# Antibody Fv design against Haloplanus thioredoxin

A tryptophan sits just ahead of the two active-site cysteines of Haloplanus thioredoxin, the target here. The binding site takes in that loop, the acid-rich helix that follows it, and a second loop from later in the chain. The binder is an antibody Fv, with heavy-chain residues marked HC, light-chain residues marked LC, and each chain numbered sequentially. All structures and binding effects described here are computed, and none is measured.

Target sequence: MTVRLLDFYADWCGPCDAQEPILEELLADYEGVELTKIDVDQDQDTANEYQVQSLPTVVVENDDGIVDRFVGVTQRPDIEDALQRAGV

Starting design: VH: QVQLVESGGGVVQPGRSLRLSCAASGFTFRLYTMHWVRQAPGKGLEWVALITAFGSRKYYSDSVKGRFTISRDNSKNTLYLQLKSLRPDDTAVYYCVGMRLLENGGLQDHWGQGTLVTVSS VL: DIQMTQSPSSLSASIGDRVTITCRASRHVDIFLNWYQHKPGRAPKLLIYEASNLQAGVPSRFSGSGSGTDFTFTISSLQPEDFATYYCQQGFSNPLAFGGGTKVDIK

A model of the two together, with the target as the first chain:
């Protein structure tokens, strides 16, 4: 089961700057979770596919699909809960 | 104790370059978004630049974009600002600032005492 | 870029007065608006983050409110140590920006 963490951001998004260290610190403790950073201005198709309308947005998914979606700067405990539900 | 100590300021002629350094201690530097903020004599605070915690993104004010470069070395707990093509209106005290959103939702900030850059002929 | 307009640029008040400073963003910044205190010879000090949250160790006489484009900072009872320049700062959109500052003089 491949677990993916999708980080949707844009250069103009100030709060997105705060999201990065939360995700990177979290993922230092997890093997087998892939982080994908998606710049919505450069990859509008992926942003539309995941129905991202506000930034930052974090999506946790596995081979079965989206497990959870978080809008706004999201702290480690909520993301860890979603990772565990995804099969980590 | 938490410290941010800026160095590298001084008096330079217009068109010259300087490199500012900011040494961090007493906190986990790699988790902080780092900023430079300046204040020209008799003026207000001006945000200059930021670099994300792991260095993946950098942003600049329009007044310095293309002339200044922010960088960091997390292994040395050091923030840098390379100032090129300096102008008299770059004269200011330059502050090193660390910012982190804590898990409890609080915002933690750390400020240095600043280093003076004077650009004059 | 987002411009921050701060009012007034300066004021004088007596100890015990309620002081109100306003900050207006040229575009929506949600709640991502901070307030700083800056005294000569010292580094700026964060007082309020995300419009209304009081920073740890900051006296409760300081408060902030607002969202979107219009924000208010209040000192409920001015103290002698509150002589300073106060700045709002938007953290919503890069490039970030400070307001022009409000110098508070104690009568």
């Amino acid at each position: 089961m491949t677990v993916r963490l999708l980080d949707f951001y844009a250069d103009w998004c100030g709060p997105c700057d705060a999201q990065e260290p939360i995700l990177e610190e979290l993922l230092a403790d997890y093997e087998g979770v892939e982080l994908t950073k998606i710049d919505v201005d450069q990859d509008q198709d992926t942003a539309n596919e995941y129905q991202v309308q506000s930034l930052p947005t974090v999506v946790v998914e596995n081979d079965d699909g989206i497990v959870d979606r978080f809008v706004g700067v999201t702290q480690r405990p909520d993301i860890e809960d979603a990772l565990q539900r995804a099969g980590v | 104790q938490v410290q941010l100590v800026e160095s590298g300021g001084g008096v330079v002629q217009p068109g010259r370059s300087l490199r500012l350094s900011c040494a961090a201690s007493g906190f986990t530097f790699r988790l902080y978004t780092m900023h430079w903020v300046r204040q020209a004599p008799g003026k207000g605070l001006e945000w200059v630049a930021l670099i994300t915690a792991f260095g993946s993104r950098k942003y600049y004010s329009d007044s310095v974009k293309g002339r200044f470069t922010i960088s960091r070395d997390n292994s040395k707990n050091t923030l840098y600002l390379q100032l090129k093509s300096l102008r008299p209106d770059d004269t200011a005290v330059y502050y090193c600032v660390g910012m982190r959103l804590l898990e409890n939702g609080g915002l933690q900030d750390h400020w240095g005492q600043g280093t003076l850059v004077t650009v004059s002929s | 870029d987002i411009q921050m307009t701060q009012s007034p640029s300066s004021l004088s008040a007596s100890i015990g007065d309620r002081v109100t400073i306003t900050c207006r963003a040229s575009r929506h910044v949600d709640i991502f608006l901070n307030w700083y205190q800056h005294k000569p010879g010292r580094a700026p000090k964060l007082l309020i983050y995300e419009a209304s949250n009081l920073q740890a160790g900051v006296p409760s006489r300081f408060s902030g409110s607002g969202s979107g484009t219009d924000f208010t900072f209040t000192i409920s009872s001015l103290q002698p140590e509150d002589f300073a320049t106060y700045y709002c700062q938007q953290g919503f959109s890069n490039p970030l920006a400070f307001g022009g500052g409000t110098k508070v003089d104690i009568k």

At the start, CDR-H2 lies against the target's helix around Asp17, Glu20 and Pro21, CDR-L3 follows the target's backbone from Asp11 to Gly14, and CDR-H3 reaches target Val73 and Gln75. Each variant is made from the best design so far, called the working design, and is compared with it.

Variant 1. With histidine in place of HC Ala53, predicted binding is sharply reduced. The alanine, in CDR-H2, rests against target Pro21 while its backbone hydrogen-bonds to target Glu20. The histidine variant cannot be placed on the target with confidence, so its contacts are unknown. A likely explanation is that the loop lies too close to the helix to admit a ring where a methyl group was. Alanine stays.

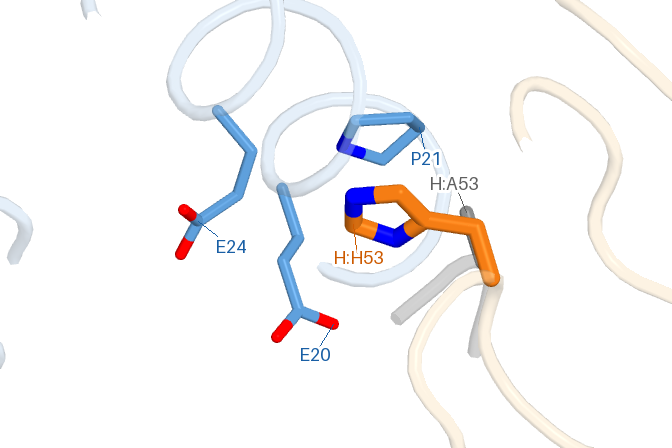
Histidine in place of HC Ala53 near target Glu20, Pro21 and Glu24, with the old side chain gray, the new one orange and target residues blue. These views use one predicted model apiece and draw its polar contacts as dashes; the text counts only contacts that most of the models share.

Variant 2. Phenylalanine in place of HC Leu50 is predicted to weaken binding greatly. This CDR-H2 leucine only grazes target Asp17, and the variant yields no reliable model of the complex. So slight a contact does not account for the loss, though a larger, rigid side chain may crowd the neighbouring binder residues that hold Asp17. The edit is dropped.

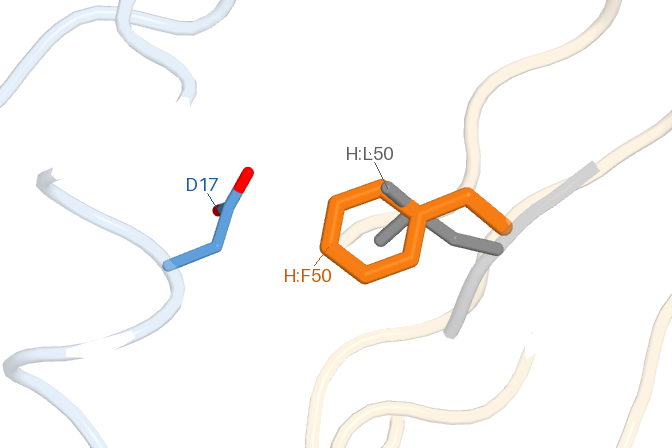
Phenylalanine in place of HC Leu50, with target Asp17.

Variant 3. Leucine in place of HC Arg57 makes predicted affinity fall steeply. The arginine, also in CDR-H2, lies against target Tyr9, hydrogen-bonds to the backbone of target Cys16 and forms a salt bridge with target Asp17. How the leucine variant would sit is uncertain. Leucine has neither the charge nor the hydrogen-bond donors that suit this acidic surface, which probably explains the result. The working design keeps arginine.

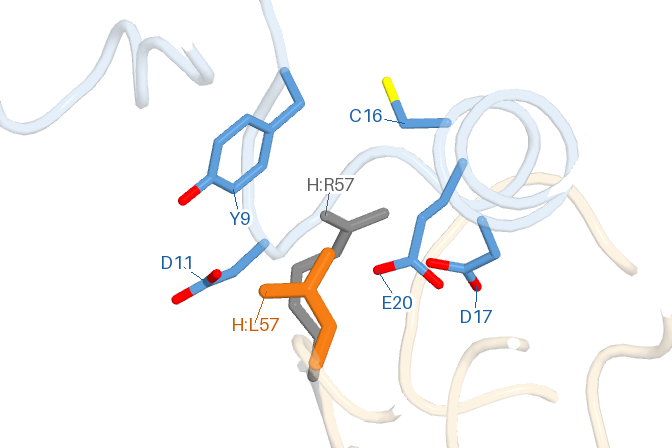
Leucine in place of HC Arg57, among target Tyr9, Asp11, Cys16, Asp17 and Glu20.

Variant 4. With leucine in place of HC Phe54, predicted binding is reduced. The CDR-H2 phenylalanine spreads across target Glu20, Pro21 and Glu24, whereas leucine reaches only Glu24. A flat ring can cover both a proline and the hydrocarbon stems of glutamates, and the smaller coverage plausibly costs something in this setting. Phenylalanine is retained.

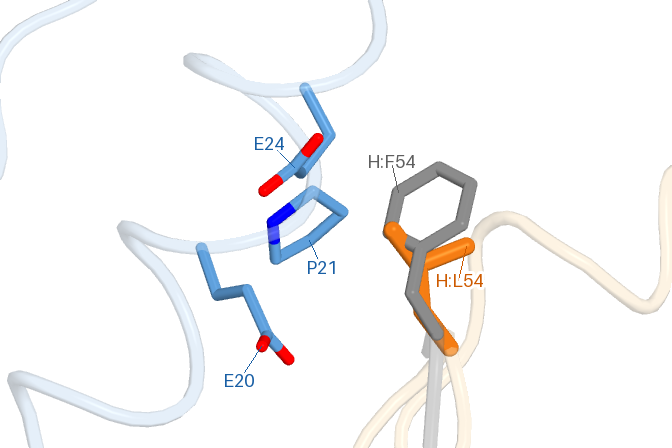
Leucine in place of HC Phe54, beside target Glu20, Pro21 and Glu24.

Variant 5. Serine in place of HC Phe54, together with aspartate in place of LC Asn94, is predicted to weaken binding severely. Before the edits, Phe54 covers the helix, and Asn94 in CDR-L3 hydrogen-bonds to the backbone of target Asp11 and Trp12 as well as to target Asp17. Afterwards no dependable arrangement of the complex emerges. Serine gives up most of the packing surface, and aspartate brings negative charge close to acidic target residues. Either could be responsible, and neither is kept.

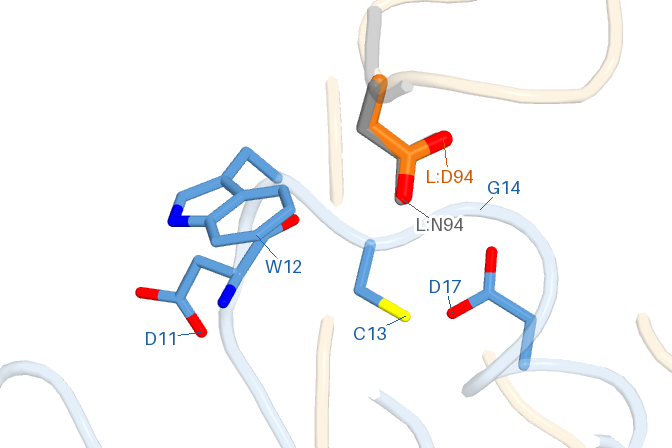
Aspartate in place of LC Asn94, with target Asp11, Trp12, Cys13, Gly14 and Asp17.

Variant 6. Predicted affinity falls with tyrosine in place of HC Leu102. This CDR-H3 position hydrogen-bonds to target Gln75 through its backbone, and tyrosine does the same. The contacts therefore leave the decline unexplained, and leucine remains.

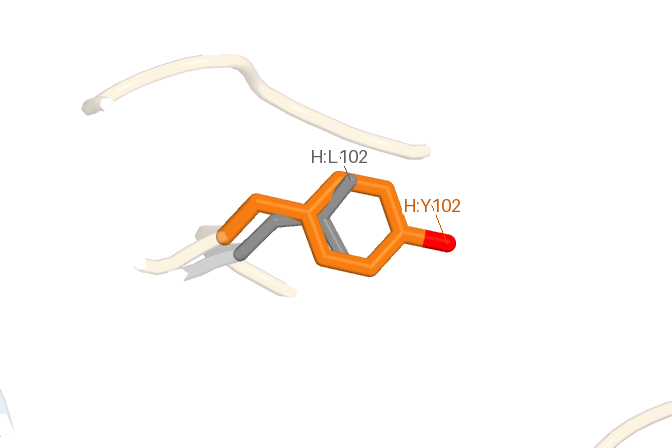
Tyrosine in place of HC Leu102.

Variant 7. With phenylalanine in place of LC Ser93, predicted binding is improved. The CDR-L3 serine hydrogen-bonds to the backbone of target Trp12. Phenylalanine gives up that bond and lies against the tryptophan instead, and the adjacent LC Asn94 now packs against it too. Covering a large aromatic side chain seems to be worth more here than a hydrogen bond that water could also supply. The edit enters the working design.

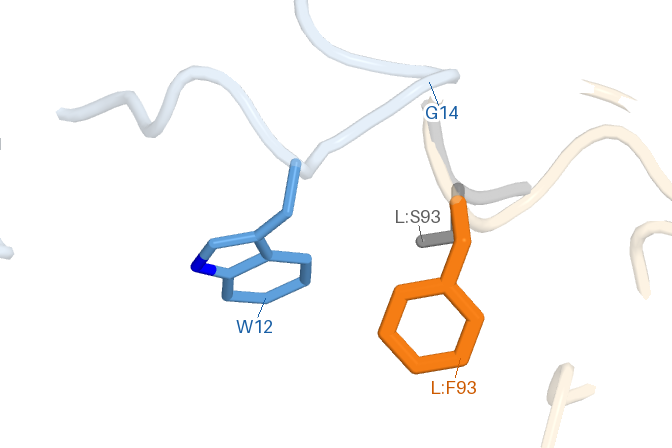
Phenylalanine in place of LC Ser93, next to target Trp12 and Gly14.

Variant 8. Glutamate in place of LC Gln55 and aspartate in place of LC Gly91 leave predicted binding essentially unchanged. Position 55, in CDR-L2, has no lasting contact with the target in either form. Position 91, in CDR-L3, merely brushes target Gly14 and Pro15 before and after. The added charges may be too far from the target's acidic groups to matter. Neither edit is carried forward.

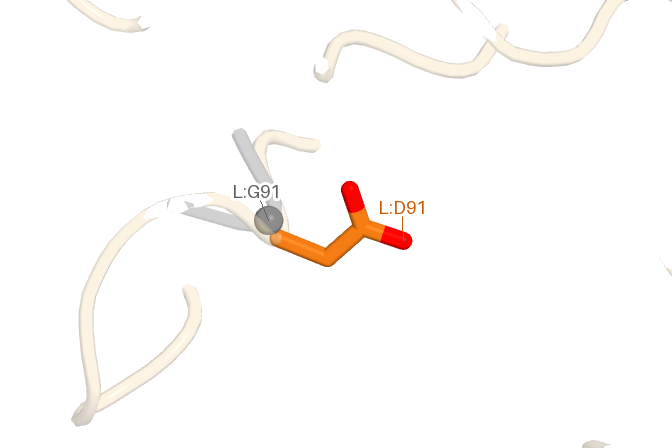
Aspartate in place of LC Gly91.

Variant 9. Leucine in place of LC Asn94 is predicted to weaken binding by a wide margin. Leucine preserves the backbone-to-backbone hydrogen bond with target Trp12 and the packing against it, and it also touches target Cys13 and Gly14. However, the hydrogen bonds to the backbone of target Asp11 and to target Asp17 disappear. The extra nonpolar contact apparently cannot compensate for leaving those polar groups without their partner. Asparagine stays.

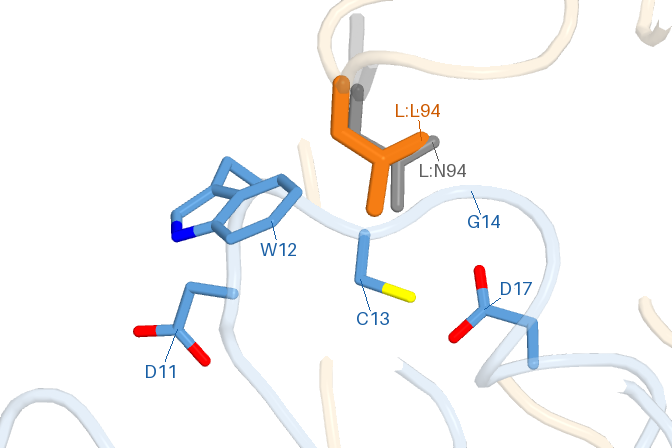
Leucine in place of LC Asn94, among target Asp11, Trp12, Cys13, Gly14 and Asp17.

Variant 10. With tyrosine in place of HC Ala53 and valine in place of LC Phe93, predicted affinity falls a long way. Alanine lies against target Pro21 and phenylalanine against target Trp12, but the contacts of their replacements cannot be modelled with confidence. The result agrees with variant 1 in suggesting little room at position 53. Valine would also offer the tryptophan less surface, so the loss cannot be assigned to one edit. Both are discarded.

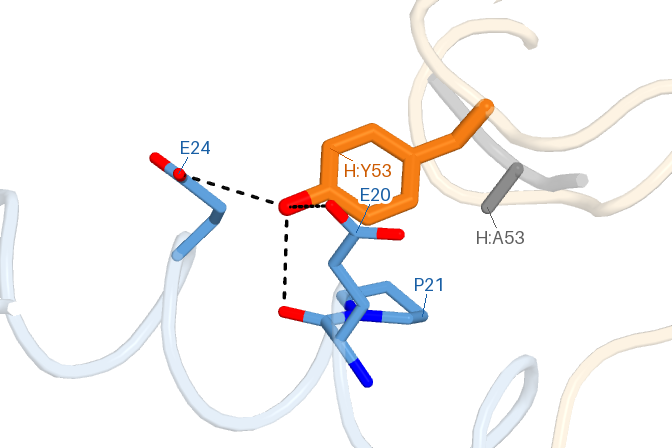
Tyrosine in place of HC Ala53, near target Glu20, Pro21 and Glu24.

Variant 11. Predicted affinity rises with leucine in place of LC Gly91. Like the glycine, leucine makes only glancing contact with target Gly14 and Pro15, so the interface shows no clear cause. It may fill space within the binder or steady CDR-L3. Aspartate here brought no predicted gain as part of variant 8, which hints that the kind of side chain matters. Leucine joins the working design.

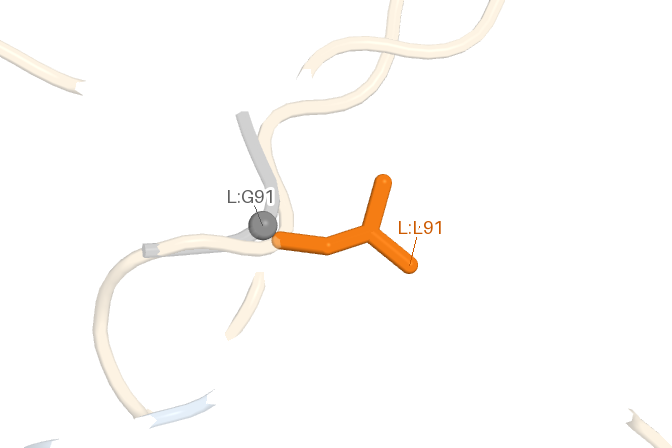
Leucine in place of LC Gly91.

Variant 12. Valine in place of HC Thr33, combined with leucine in place of HC Met99, is predicted to strengthen binding. Position 33, in CDR-H1, just reaches target Asp17 with either side chain, and position 99, in CDR-H3, makes no persistent target contact. Valine replaces a hydroxyl with a methyl group, and leucine is less flexible than methionine, so better packing beneath the loops is conceivable. The contacts do not explain the gain or show which edit supplies it. Both are carried forward.

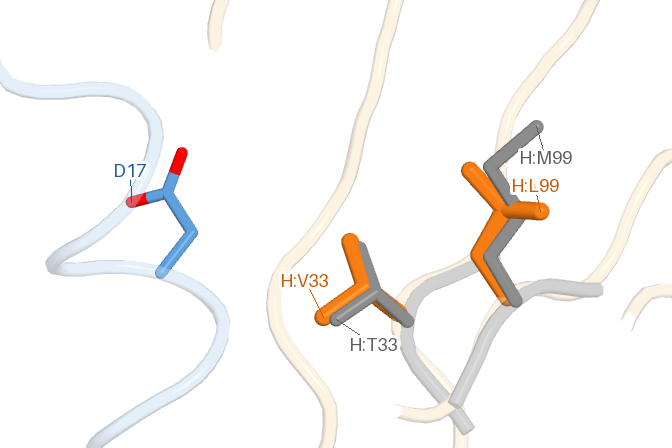
Valine in place of HC Thr33 and leucine in place of HC Met99, with target Asp17.

Variant 13. Tyrosine in place of HC Leu102 is tried on the updated working design, and predicted binding is reduced. The backbone hydrogen bond to target Gln75 persists, while the salt bridge to target Glu25 passes from HC Arg30 to HC Arg100. Variant 6 fared similarly without that exchange, so a poor fit of tyrosine in CDR-H3 is the simpler inference. The edit is not kept.

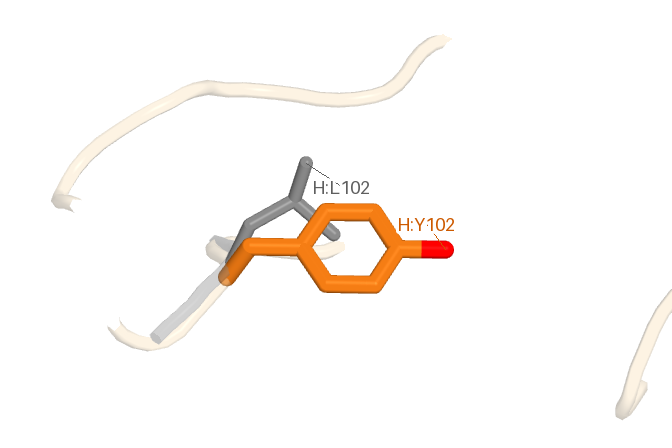
Tyrosine in place of HC Leu102.

Variant 14. With leucine in place of HC Phe54 and isoleucine in place of HC Leu102, predicted binding is about unchanged. Leu54 loses target Pro21 but still packs against target Glu20 and Glu24 and keeps a backbone hydrogen bond to Glu20. Ile102 gives up the hydrogen bond to target Gln75 and scarcely meets that residue. Elsewhere, HC Thr52 loses its hydrogen bond to Glu20, HC Arg57 trades its bond to the target Cys16 backbone for a salt bridge with Glu20, and HC Arg100 replaces HC Arg30 at target Glu25. Keeping hold of Glu20 may be why Leu54 is tolerated better than in variant 4, although the second edit and the changed background prevent a firm conclusion. The working design stays as it is.

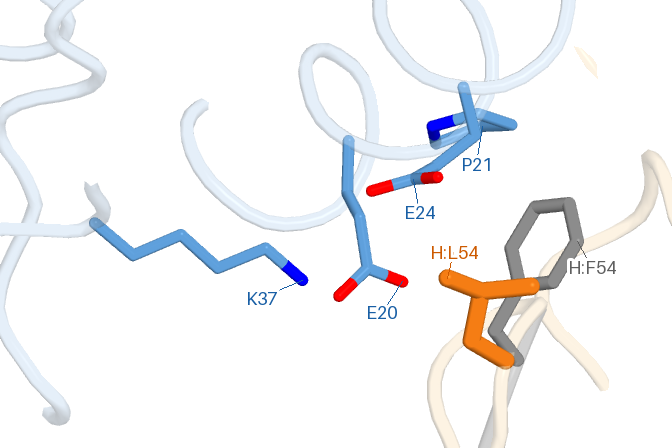
Leucine in place of HC Phe54, with target Glu20, Pro21, Glu24 and Lys37.

Variant 15. Asparagine in place of HC Thr52 causes a large fall in predicted affinity. The CDR-H2 threonine packs against target Asp17 and hydrogen-bonds to target Glu20. Asparagine keeps only the hydrogen bond, though HC Val33 now packs against Asp17. Meanwhile HC Phe54 leaves target Pro21, HC Ser56 loses its bond to Glu20, and HC Arg57 loses its bond to the target Cys16 backbone. This spread of losses suggests that the compact, branched threonine positions the whole loop. It is retained.

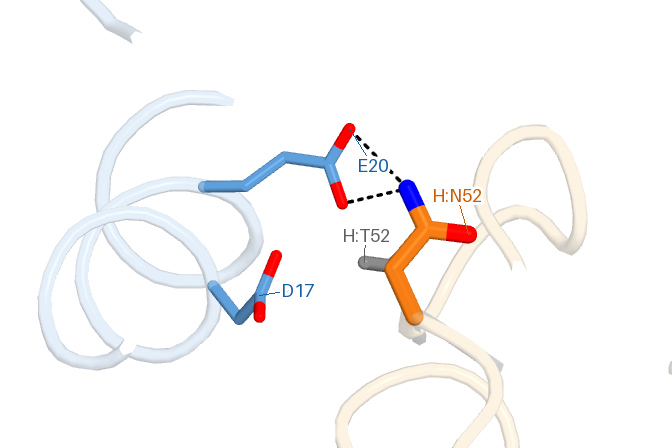
Asparagine in place of HC Thr52, with target Asp17 and Glu20.

Variant 16. Asparagine in place of LC Asp30 leaves predicted binding much the same. Neither side chain at this CDR-L1 position is in steady contact with the target. HC Arg100 again takes over from HC Arg30 at target Glu25, suggesting that either arginine can serve there. Removing a negative charge away from the interface appears to offer little, and the edit is left out.

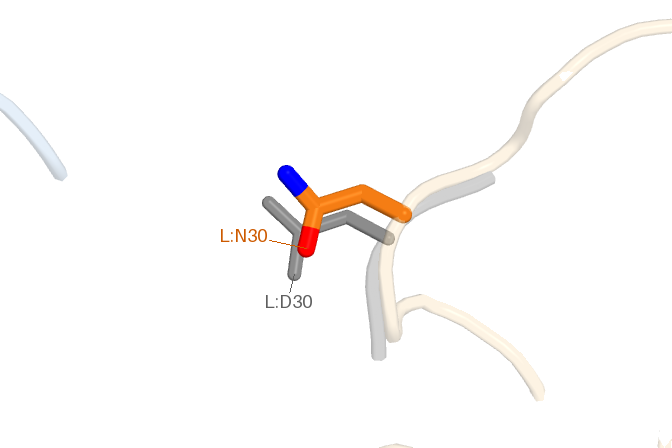
Asparagine in place of LC Asp30.

Variant 17. With tryptophan in place of HC Tyr59 and valine in place of LC Phe92, predicted binding is greatly reduced. Tyr59, in CDR-H2, packs against target Asp11 and hydrogen-bonds to it. Phe92, in CDR-L3, pairs its backbone with that of target Gly14 and lies against target Pro15. The variant has no trustworthy modelled complex. Tryptophan lacks the tyrosine hydroxyl and valine would cover less of the proline, but their effects cannot be separated. Neither edit is adopted.

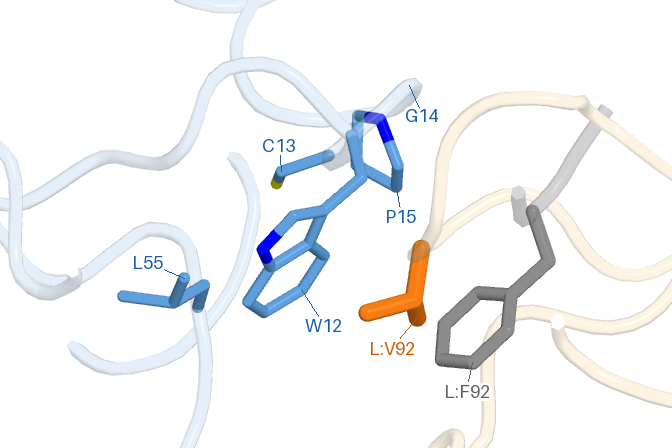
Valine in place of LC Phe92, with target Trp12, Cys13, Gly14, Pro15 and Leu55.

The best design overall is that of variant 12, which differs from the start at HC Val33, HC Leu99, LC Leu91 and LC Phe93. Its predicted binding is greatly improved over the starting design, and its interface is modelled with confidence.

Final design: VH: QVQLVESGGGVVQPGRSLRLSCAASGFTFRLYVMHWVRQAPGKGLEWVALITAFGSRKYYSDSVKGRFTISRDNSKNTLYLQLKSLRPDDTAVYYCVGLRLLENGGLQDHWGQGTLVTVSS VL: DIQMTQSPSSLSASIGDRVTITCRASRHVDIFLNWYQHKPGRAPKLLIYEASNLQAGVPSRFSGSGSGTDFTFTISSLQPEDFATYYCQQLFFNPLAFGGGTKVDIK

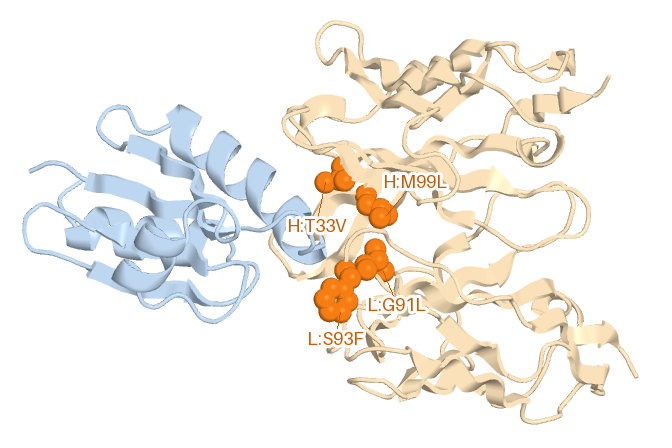
The final complex, with the target pale blue, the binder pale orange and side chains that differ from the start as orange spheres.

Against this target, the predictions favor polar partners for the acidic residues and aromatic cover for the tryptophan and prolines. Target Asp17 is held by the positive charge of HC Arg57 and the neutral amide of LC Asn94, target Glu20 by the small hydroxyl side chains of HC Thr52 and Ser56, and target Asp11 by HC Tyr59 and LC Asn94. LC Phe93 covers target Trp12, LC Phe32 and Phe92 meet target Pro15, and HC Phe54 spans the helix at target Pro21, although leucine can serve there in one combination. At the edge, an arginine pairs with target Glu25, and HC Leu101 and Leu102 meet target Val73 and Gln75.

Just behind the contact surface, the predictions favor aliphatic side chains: leucine at LC 91, and valine at HC 33 together with leucine at HC 99. They argue against rings at HC 50 and HC 53, tyrosine at HC 102, asparagine at HC 52, and trading the polar side chains at HC 57 or LC 94 for leucine.